Q: What is the target?

A: It is an alpha/beta hydrolase from Xanthocytophaga, or possibly one domain of it.

Q: Here is the target sequence: MKTKTLLQAIVLFLIVTKLYSQDLTGQWNGSLQIQGKPLRIVFHVTKINNEYKTTLDSPDQNAAGLLVTTTSFHYPNVKFEITDLGMVYEGSMSSEGITGKWLQSGTAFFLSLVKNTDILQKAIK

And the starting minibinder, 65 residues long: YIFDVAIDILEEKKDNASDGEKEEVKELVQETIGNAERFYRRYGDEELYREVVSILDEIEEELSQ

Here is the predicted structure of the unmutated complex.
Amino acid sequence: MKTKTLLQAIVLFLIVTKLYSQDLTGQWNGSLQIQGKPLRIVFHVTKINNEYKTTLDSPDQNAAGLLVTTTSFHYPNVKFEITDLGMVYEGSMSSEGITGKWLQSGTAFFLSLVKNTDILQKAIK
Amino acid sequence: YIFDVAIDILEEKKDNASDGEKEEVKELVQETIGNAERFYRRYGDEELYREVVSILDEIEEELSQ
């Protein structure tokens, strides 16, 4: 019984630490549907001195490295704000990614983000 | 351009706004011009700024007709 109970405790601990280690850092990919055309959206999130630093790429609009003015993460709630564009993204994180809305100029578009392993493929090149 | 999403939204609102909604759309256009000014101050892309503002001014002009 002690060995089986210890294994159960280890599994529960690993599950809890996995939940606590869910983190916003990484590359988040999504696609906006604007007038029937997809626009790729990429958020790059890093953490420096316990603060998030995020940039936006929108390759279909020839934009890269744009500053995300505000990055807020209080699981499951995610917020990216880009004041230079008048844009706010608000979403909810889960094990599948982030589901949410891109809000700009008085309109909201659904936007889901997936943490993508394509960064690893690109780096291996 | 990175402002294409905002421009597309505002053109659709311009085309669909009732007379009572036009003032709200004009306010959104002015807000977007302010965003373009902030974008220009941060990134320095004068050509983008001039083009975006030119388009936004045309949208506002059509709302005033």

Where do they meet?

A: The target's site combines hydrophobic residues, including Ile34, Leu66, Leu85 and Phe109, with acidic Asp84 and a turn at Ser105 and Gly106. The binder covers it with its first two helices and adjoining loops. All structures and binding outcomes here are computed, not measured.

Q: The first candidate changes the binder's Ile2 to Met, Val5 to Leu and Asn35 to Lys. What happens?

A: Ile2, in the opening loop, touches target Ala63, Leu66 and Leu85. Val5, in helix 1, meets target Ile34 and Gln104, and Asn35, in helix 2, meets Leu85. The modelled interaction gets far weaker, with no reliable placement of the binder. No single mutation can be blamed.

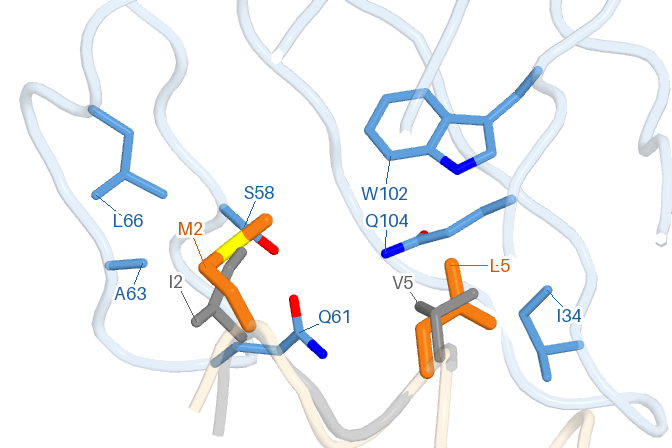
Val5 to Leu and Ile2 to Met near target Ile34 and Leu66, with old side chains gray, new ones orange and target residues blue. Here and below, any dashes link polar atoms that lie close in one sampled model; some don't hold up in repeat predictions, and the text doesn't count them.

Q: What about Lys13 to His, in helix 1?

A: Lys13 rests on target Gly106 and hydrogen-bonds to Thr107. Histidine is predicted to impair binding greatly, leaving the complex uncertain. Its shorter, stiffer side chain may not reach Thr107.

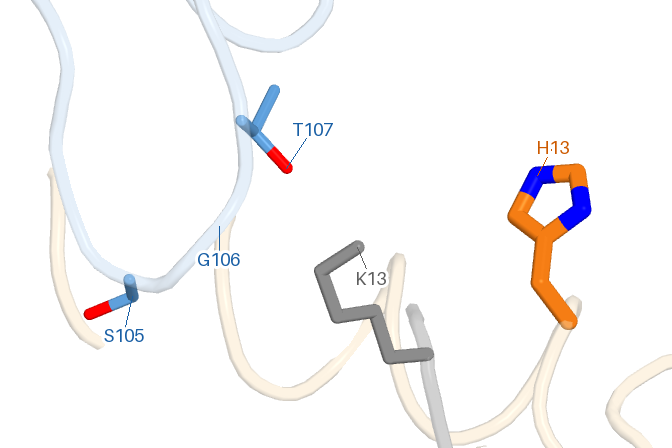
Lys13 to His, overlaid on the earlier pose, beside target Gly106 and Thr107.

Q: And Lys13 to Arg with Arg38 to Gly?

A: Besides that same lysine, this replaces a helix 2 arginine that only brushes target Thr83 and Asp84. Predicted binding is much weaker. Arg13 hardly reaches Thr107 and binder Arg42 leaves target Leu67, although binder Glu12 gains a hydrogen bond to target Gln35. Glycine may also loosen the helix.

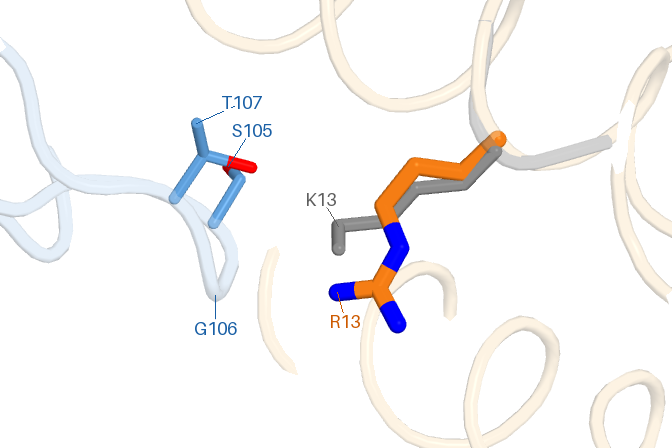
Lys13 to Arg beside target Ser105, Gly106 and Thr107.

Q: How do Leu10 to Lys and Ala36 to Gly fare?

A: Leu10, in helix 1, lies against target Ser105, while Ala36, in helix 2, grazes Asp84. The modelled interaction weakens sharply, and no dependable arrangement emerges. A partly buried charge or a more flexible helix could be responsible.

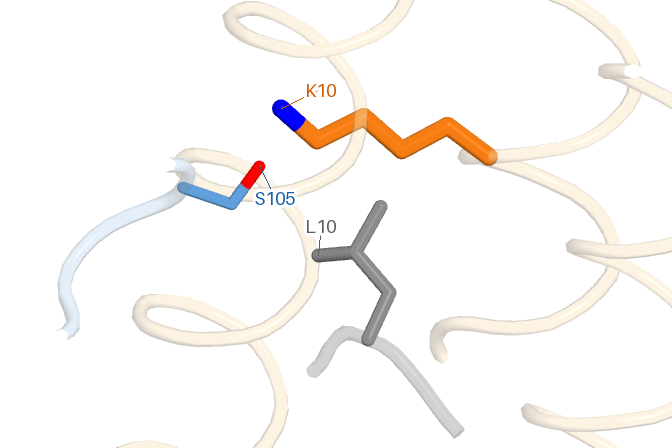
Leu10 to Lys, overlaid on the earlier pose, beside target Ser105.

Q: What comes of Asp4 to Tyr, Ile9 to Thr and Glu46 to Tyr?

A: In helix 1, Asp4 skims target Gln61, and Ile9 touches Gln104, Ser105, Thr107 and Phe109. Glu46, in helix 3, has no lasting target contact. The modelled interaction gets stronger, so this replaces the start as the working design. Tyr4 lies against target Ile34 and Leu39, Thr9 keeps Ser105, and Tyr46 stays unengaged. Binder Val5 gains target Phe109, and binder Asp8 hydrogen-bonds to Gln35. Covering more hydrophobic surface plausibly helps, though the mutations' effects cannot be separated.

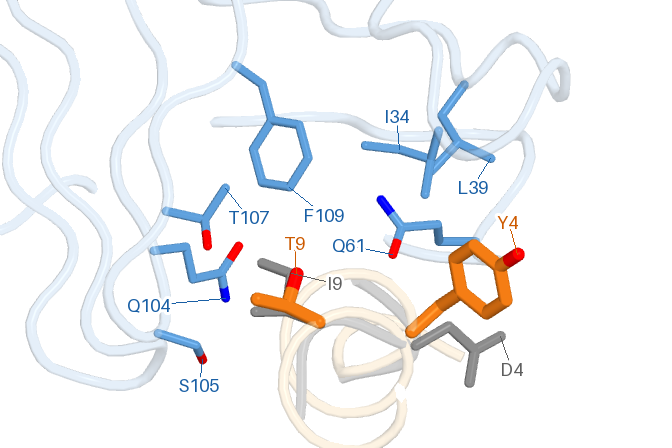
Ile9 to Thr and Asp4 to Tyr near target Ile34, Leu39 and Ser105.

Q: What does Asp8 to Ala do?

A: It removes the helix 1 side chain that bonds to target Gln35. Predicted binding is about the same, and Asp8 stays. Ala8 bonds to Gln35 through its backbone, which may make the carboxylate dispensable.

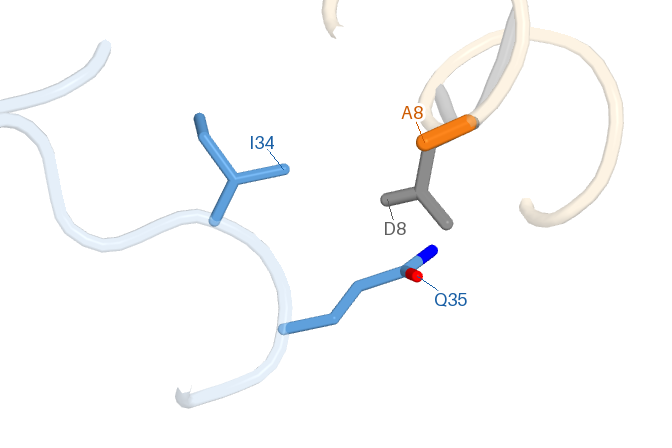
Asp8 to Ala beside target Ile34 and Gln35.

Q: And Ile2 to Val with Tyr4 to Phe?

A: Ile2 touches target Gln61, Ala63, Leu66 and Leu85, and Tyr4 covers Ile34 and Leu39. The modelled interaction holds steady, so neither mutation is kept. Val2 retains Ala63 and Leu85 and makes a backbone hydrogen bond with Gln61. Phe4 keeps the ring's contacts, suggesting the hydroxyl matters little.

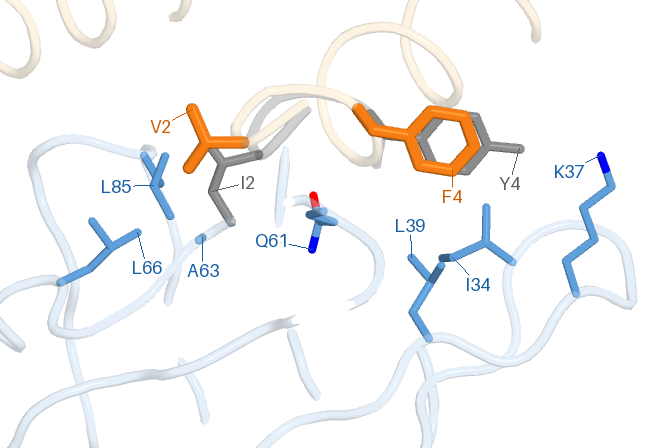
Ile2 to Val and Tyr4 to Phe near target Ile34, Leu39 and Ala63.

Q: How about Leu28 to Thr, in helix 2?

A: Leu28 leans on the target's Ser105 and Gly106. The mutation is predicted to impair binding severely, and the binder finds no clear position. Threonine is probably too short and polar to cover that turn.

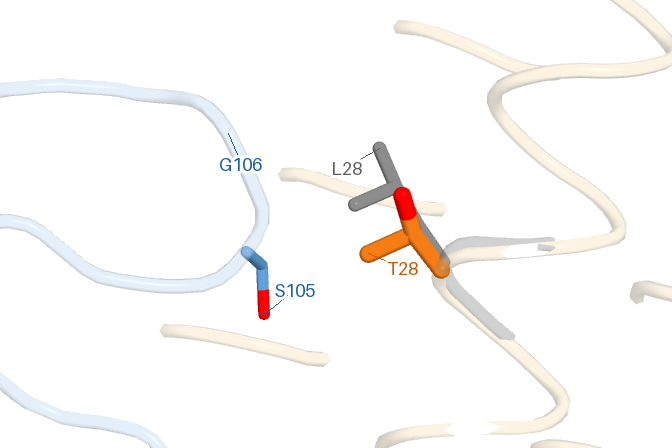
Leu28 to Thr, overlaid on the earlier pose, beside target Ser105 and Gly106.

Q: What happens with Ala6 to Ile?

A: Ala6, in helix 1, makes only faint contact with target Gln104 and Ser105. The modelled interaction becomes far weaker, without a trustworthy fit. There may be no room for a branched side chain.

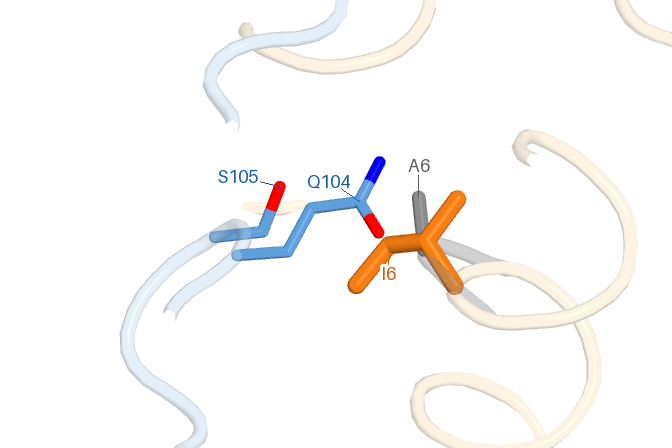
Ala6 to Ile beside target Gln104 and Ser105.

Q: And Thr9 to Asp?

A: Thr9 sits against target Ser105. Predicted binding drops steeply, and the binder's placement becomes doubtful. Since isoleucine and threonine both fit here, the likely problem is a charge close to the target's Phe109.

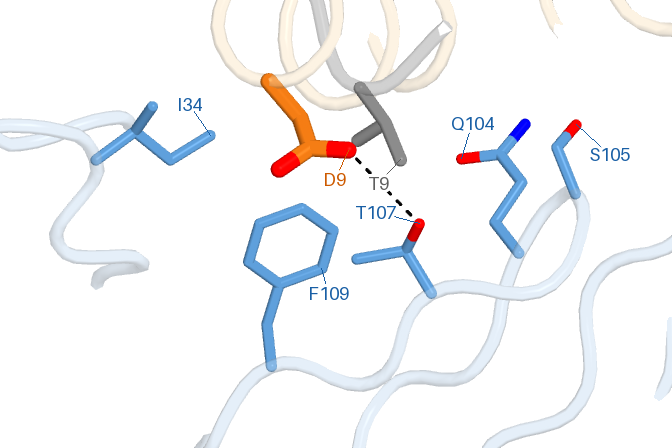
Thr9 to Asp near target Ser105, Thr107 and Phe109.

Q: What about Tyr1 to Ser with Gly44 to Pro?

A: Both are loop positions: Tyr1 brushes target Gln61, and Gly44 has no stable target partner. The pair is predicted to improve binding and joins the working design. Neither new residue adds contacts. Elsewhere, binder Asp8 meets target Ile34, and binder Asn35 and Arg38 engage Asp84, the latter by a salt bridge, while binder Leu28 and Arg42 lose some packing. Proline might stiffen its loop, but the contacts leave the cause open.

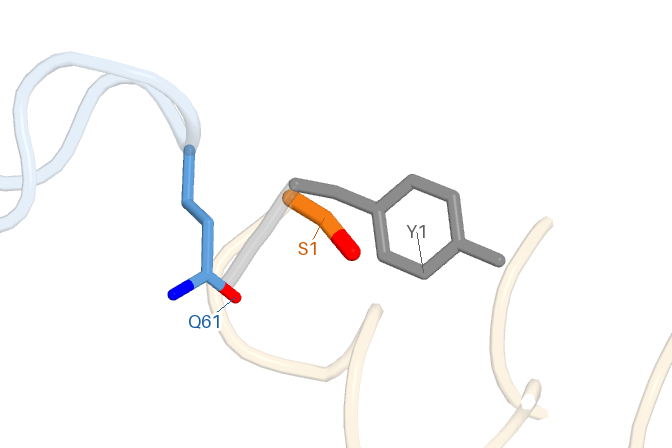
Tyr1 to Ser beside target Gln61.

Q: What does Ser1 to Gln do?

A: Ser1 scarcely meets target Gln61. The modelled interaction is essentially unchanged, so serine remains. Gln1 makes a backbone hydrogen bond with Gln61, apparently worth little at the chain's end.

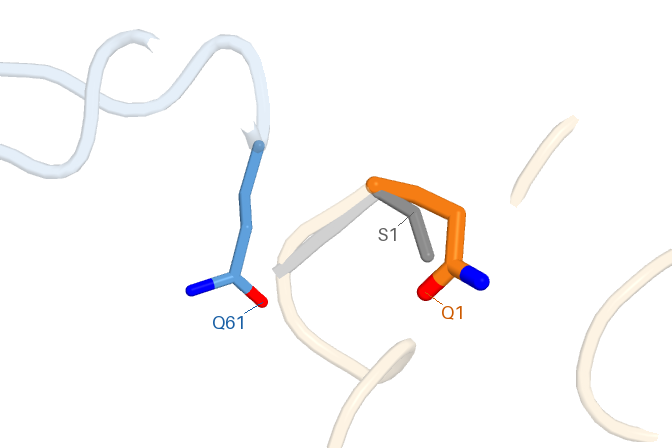
Ser1 to Gln beside target Gln61.

Q: And Ala6 to Trp?

A: This is again the alanine just within reach of target Gln104 and Ser105. Tryptophan greatly impairs predicted binding and yields no convincing complex. Together with isoleucine, it suggests that this position must be small for the helix to sit close.

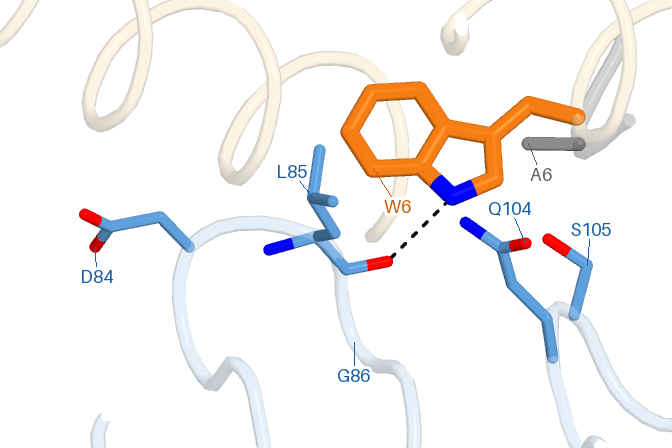
Ala6 to Trp near target Leu85, Gln104 and Ser105.

Q: How does Val5 to Ala fare?

A: Val5 nestles among target Ile34, Gln104 and Phe109. The modelled interaction gets much weaker. Ala5 makes only glancing contacts, and the binder loses Lys13's hydrogen bond and Arg38's salt bridge. Underfilling this hydrophobic spot seems to unsettle the wider interface.

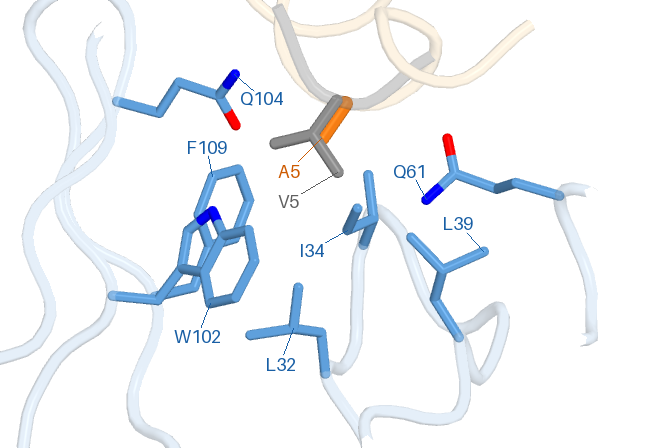
Val5 to Ala among target Ile34, Gln104 and Phe109.

Q: What about Thr32 to Asp, in helix 2?

A: Thr32 only grazes target Ser105. Aspartate strengthens the modelled interaction and enters the working design. It hydrogen-bonds to Ser105, while binder Tyr4 gains target Lys37 and binder Leu28 regains Gly106. A carboxylate is a good hydrogen-bond acceptor and probably helps secure the turn.

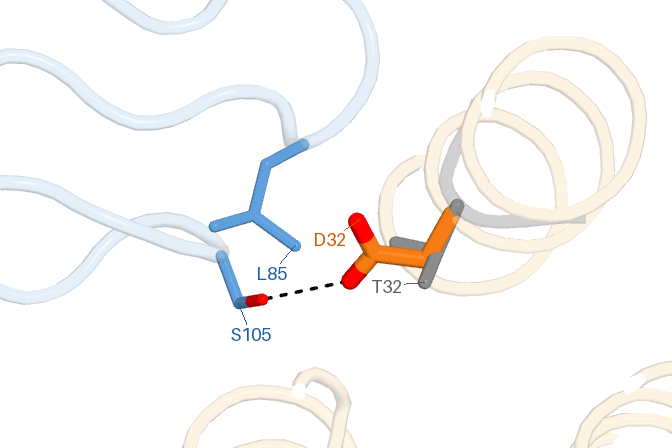
Thr32 to Asp near target Leu85 and Ser105.

Q: What comes of Ser1 to Ile, Ile2 to Leu and Tyr4 to Leu?

A: Ser1 skims target Gln61, Ile2 spans Gln61, Ala63, Leu66 and Leu85, and Tyr4 covers Ile34, Lys37, Leu39 and Gln61. Binding is predicted to suffer badly. Leu2 keeps only Ala63, Leu4 loses Ile34 and Lys37, and Ile1 adds nothing. Shape seems to matter as well as hydrophobicity.

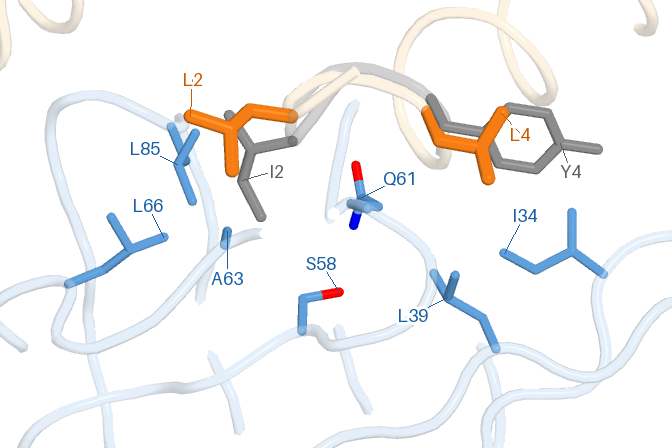
Ile2 to Leu and Tyr4 to Leu near target Ile34, Leu39, Ala63 and Leu85.

Q: And Lys13 to Arg on its own?

A: Lys13 still touches target Gly106 and bonds to Thr107. The modelled interaction gets weaker, so lysine stays. Arg13 bonds to both Thr107 and the Gly106 backbone, but binder Ile2 loses its backbone bond with target Gln61, and binder Tyr4 leaves Lys37 while gaining a bond to Gln61. Fitting the larger group may shift helix 1.

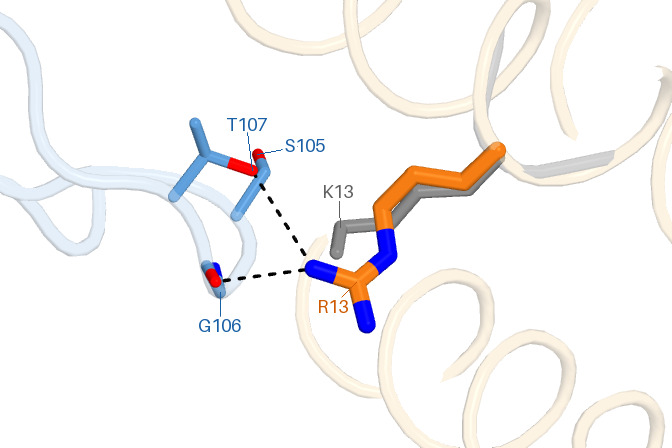
Lys13 to Arg near target Gly106 and Thr107.

Q: What about Ser1 to Met, Tyr4 to Lys and Asp8 to Ser?

A: Ser1 and Tyr4 have the same partners as before, and Asp8 touches target Ile34 and bonds to Gln35. Predicted binding hardly moves, and the working design stands. Lys4 gives up the ring's hydrophobic contacts but hydrogen-bonds to target Gln61 and the Asp60 backbone. Met1 also bonds to Gln61, and Ser8 keeps Gln35. These polar contacts may offset the lost packing.

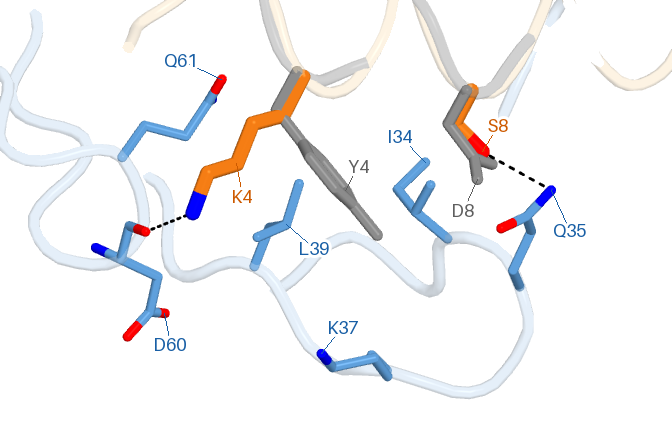
Tyr4 to Lys and Asp8 to Ser near target Gln35, Asp60 and Gln61.

Q: And Ser1 to Met, Tyr4 to Glu and Phe39 to Val?

A: Along with that serine and tyrosine, this replaces a helix 2 ring lying on target Leu66 and Asp84. The modelled interaction is far weaker. Met1 bonds to target Gln61 and Glu4 forms a salt bridge with Lys37, but Glu4 abandons Ile34 and Leu39, and Val39 misses Leu66. Losing hydrophobic cover in both places probably outweighs the gains.

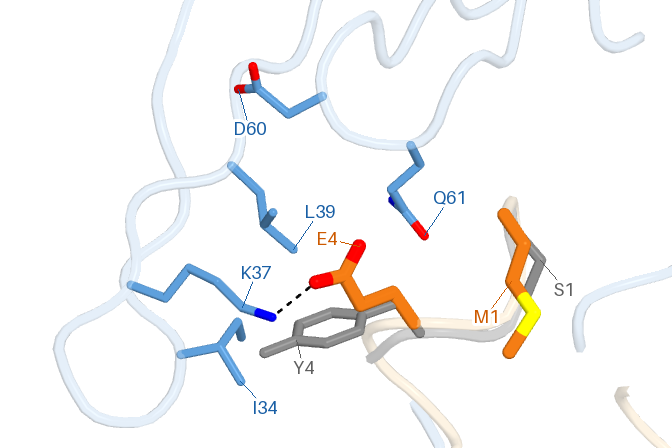
Tyr4 to Glu and Ser1 to Met near target Lys37 and Gln61.

Q: Which design comes out best overall?

A: It is the working design that gains Thr32 to Asp, on top of Tyr1 to Ser, Asp4 to Tyr, Ile9 to Thr, Gly44 to Pro and Glu46 to Tyr. It is predicted to bind far better than the start, with a confidently modelled interface.

Its sequence is: SIFYVAIDTLEEKKDNASDGEKEEVKELVQEDIGNAERFYRRYPDYELYREVVSILDEIEEELSQ

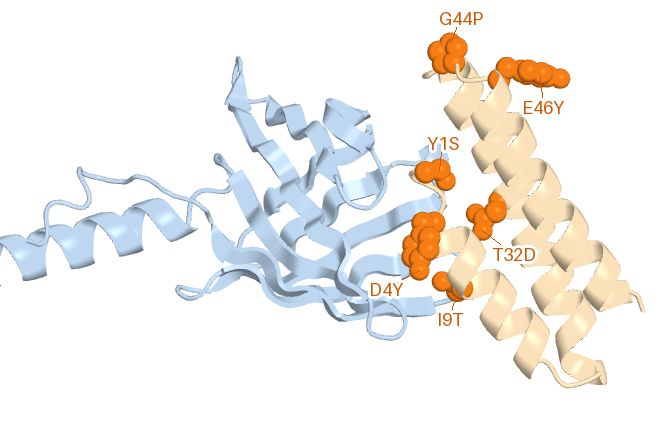
The final complex, with the target pale blue, the binder pale orange and side chains that differ from the start as orange spheres.

Q: So what does this target want from a binder?

A: The predictions favor closely fitted hydrophobic side chains: binder Val5 against target Ile34 and Phe109, and binder Ile2, Phe3, Phe39 and Tyr43 across the patch at target Leu66 and Leu85. An aromatic ring at binder position 4 suits target Ile34 and Leu39, though lysine is tolerated alongside other mutations.

Around the target's Ser105 turn, they favor binder Leu10 and Leu28 for packing, an uncharged residue at position 9, and Asp32 and Lys13 for hydrogen bonds. The binder's Arg38 and Arg42 complement the charge on target Asp84, while its positions 1 and 8 allow some freedom.

They argue against bulk at binder position 6, shrinking Val5 or Leu28, an acid at position 9, and histidine or arginine in place of Lys13. A new hydrogen bond or salt bridge does not ensure stronger predicted binding, especially when packing is lost along the way.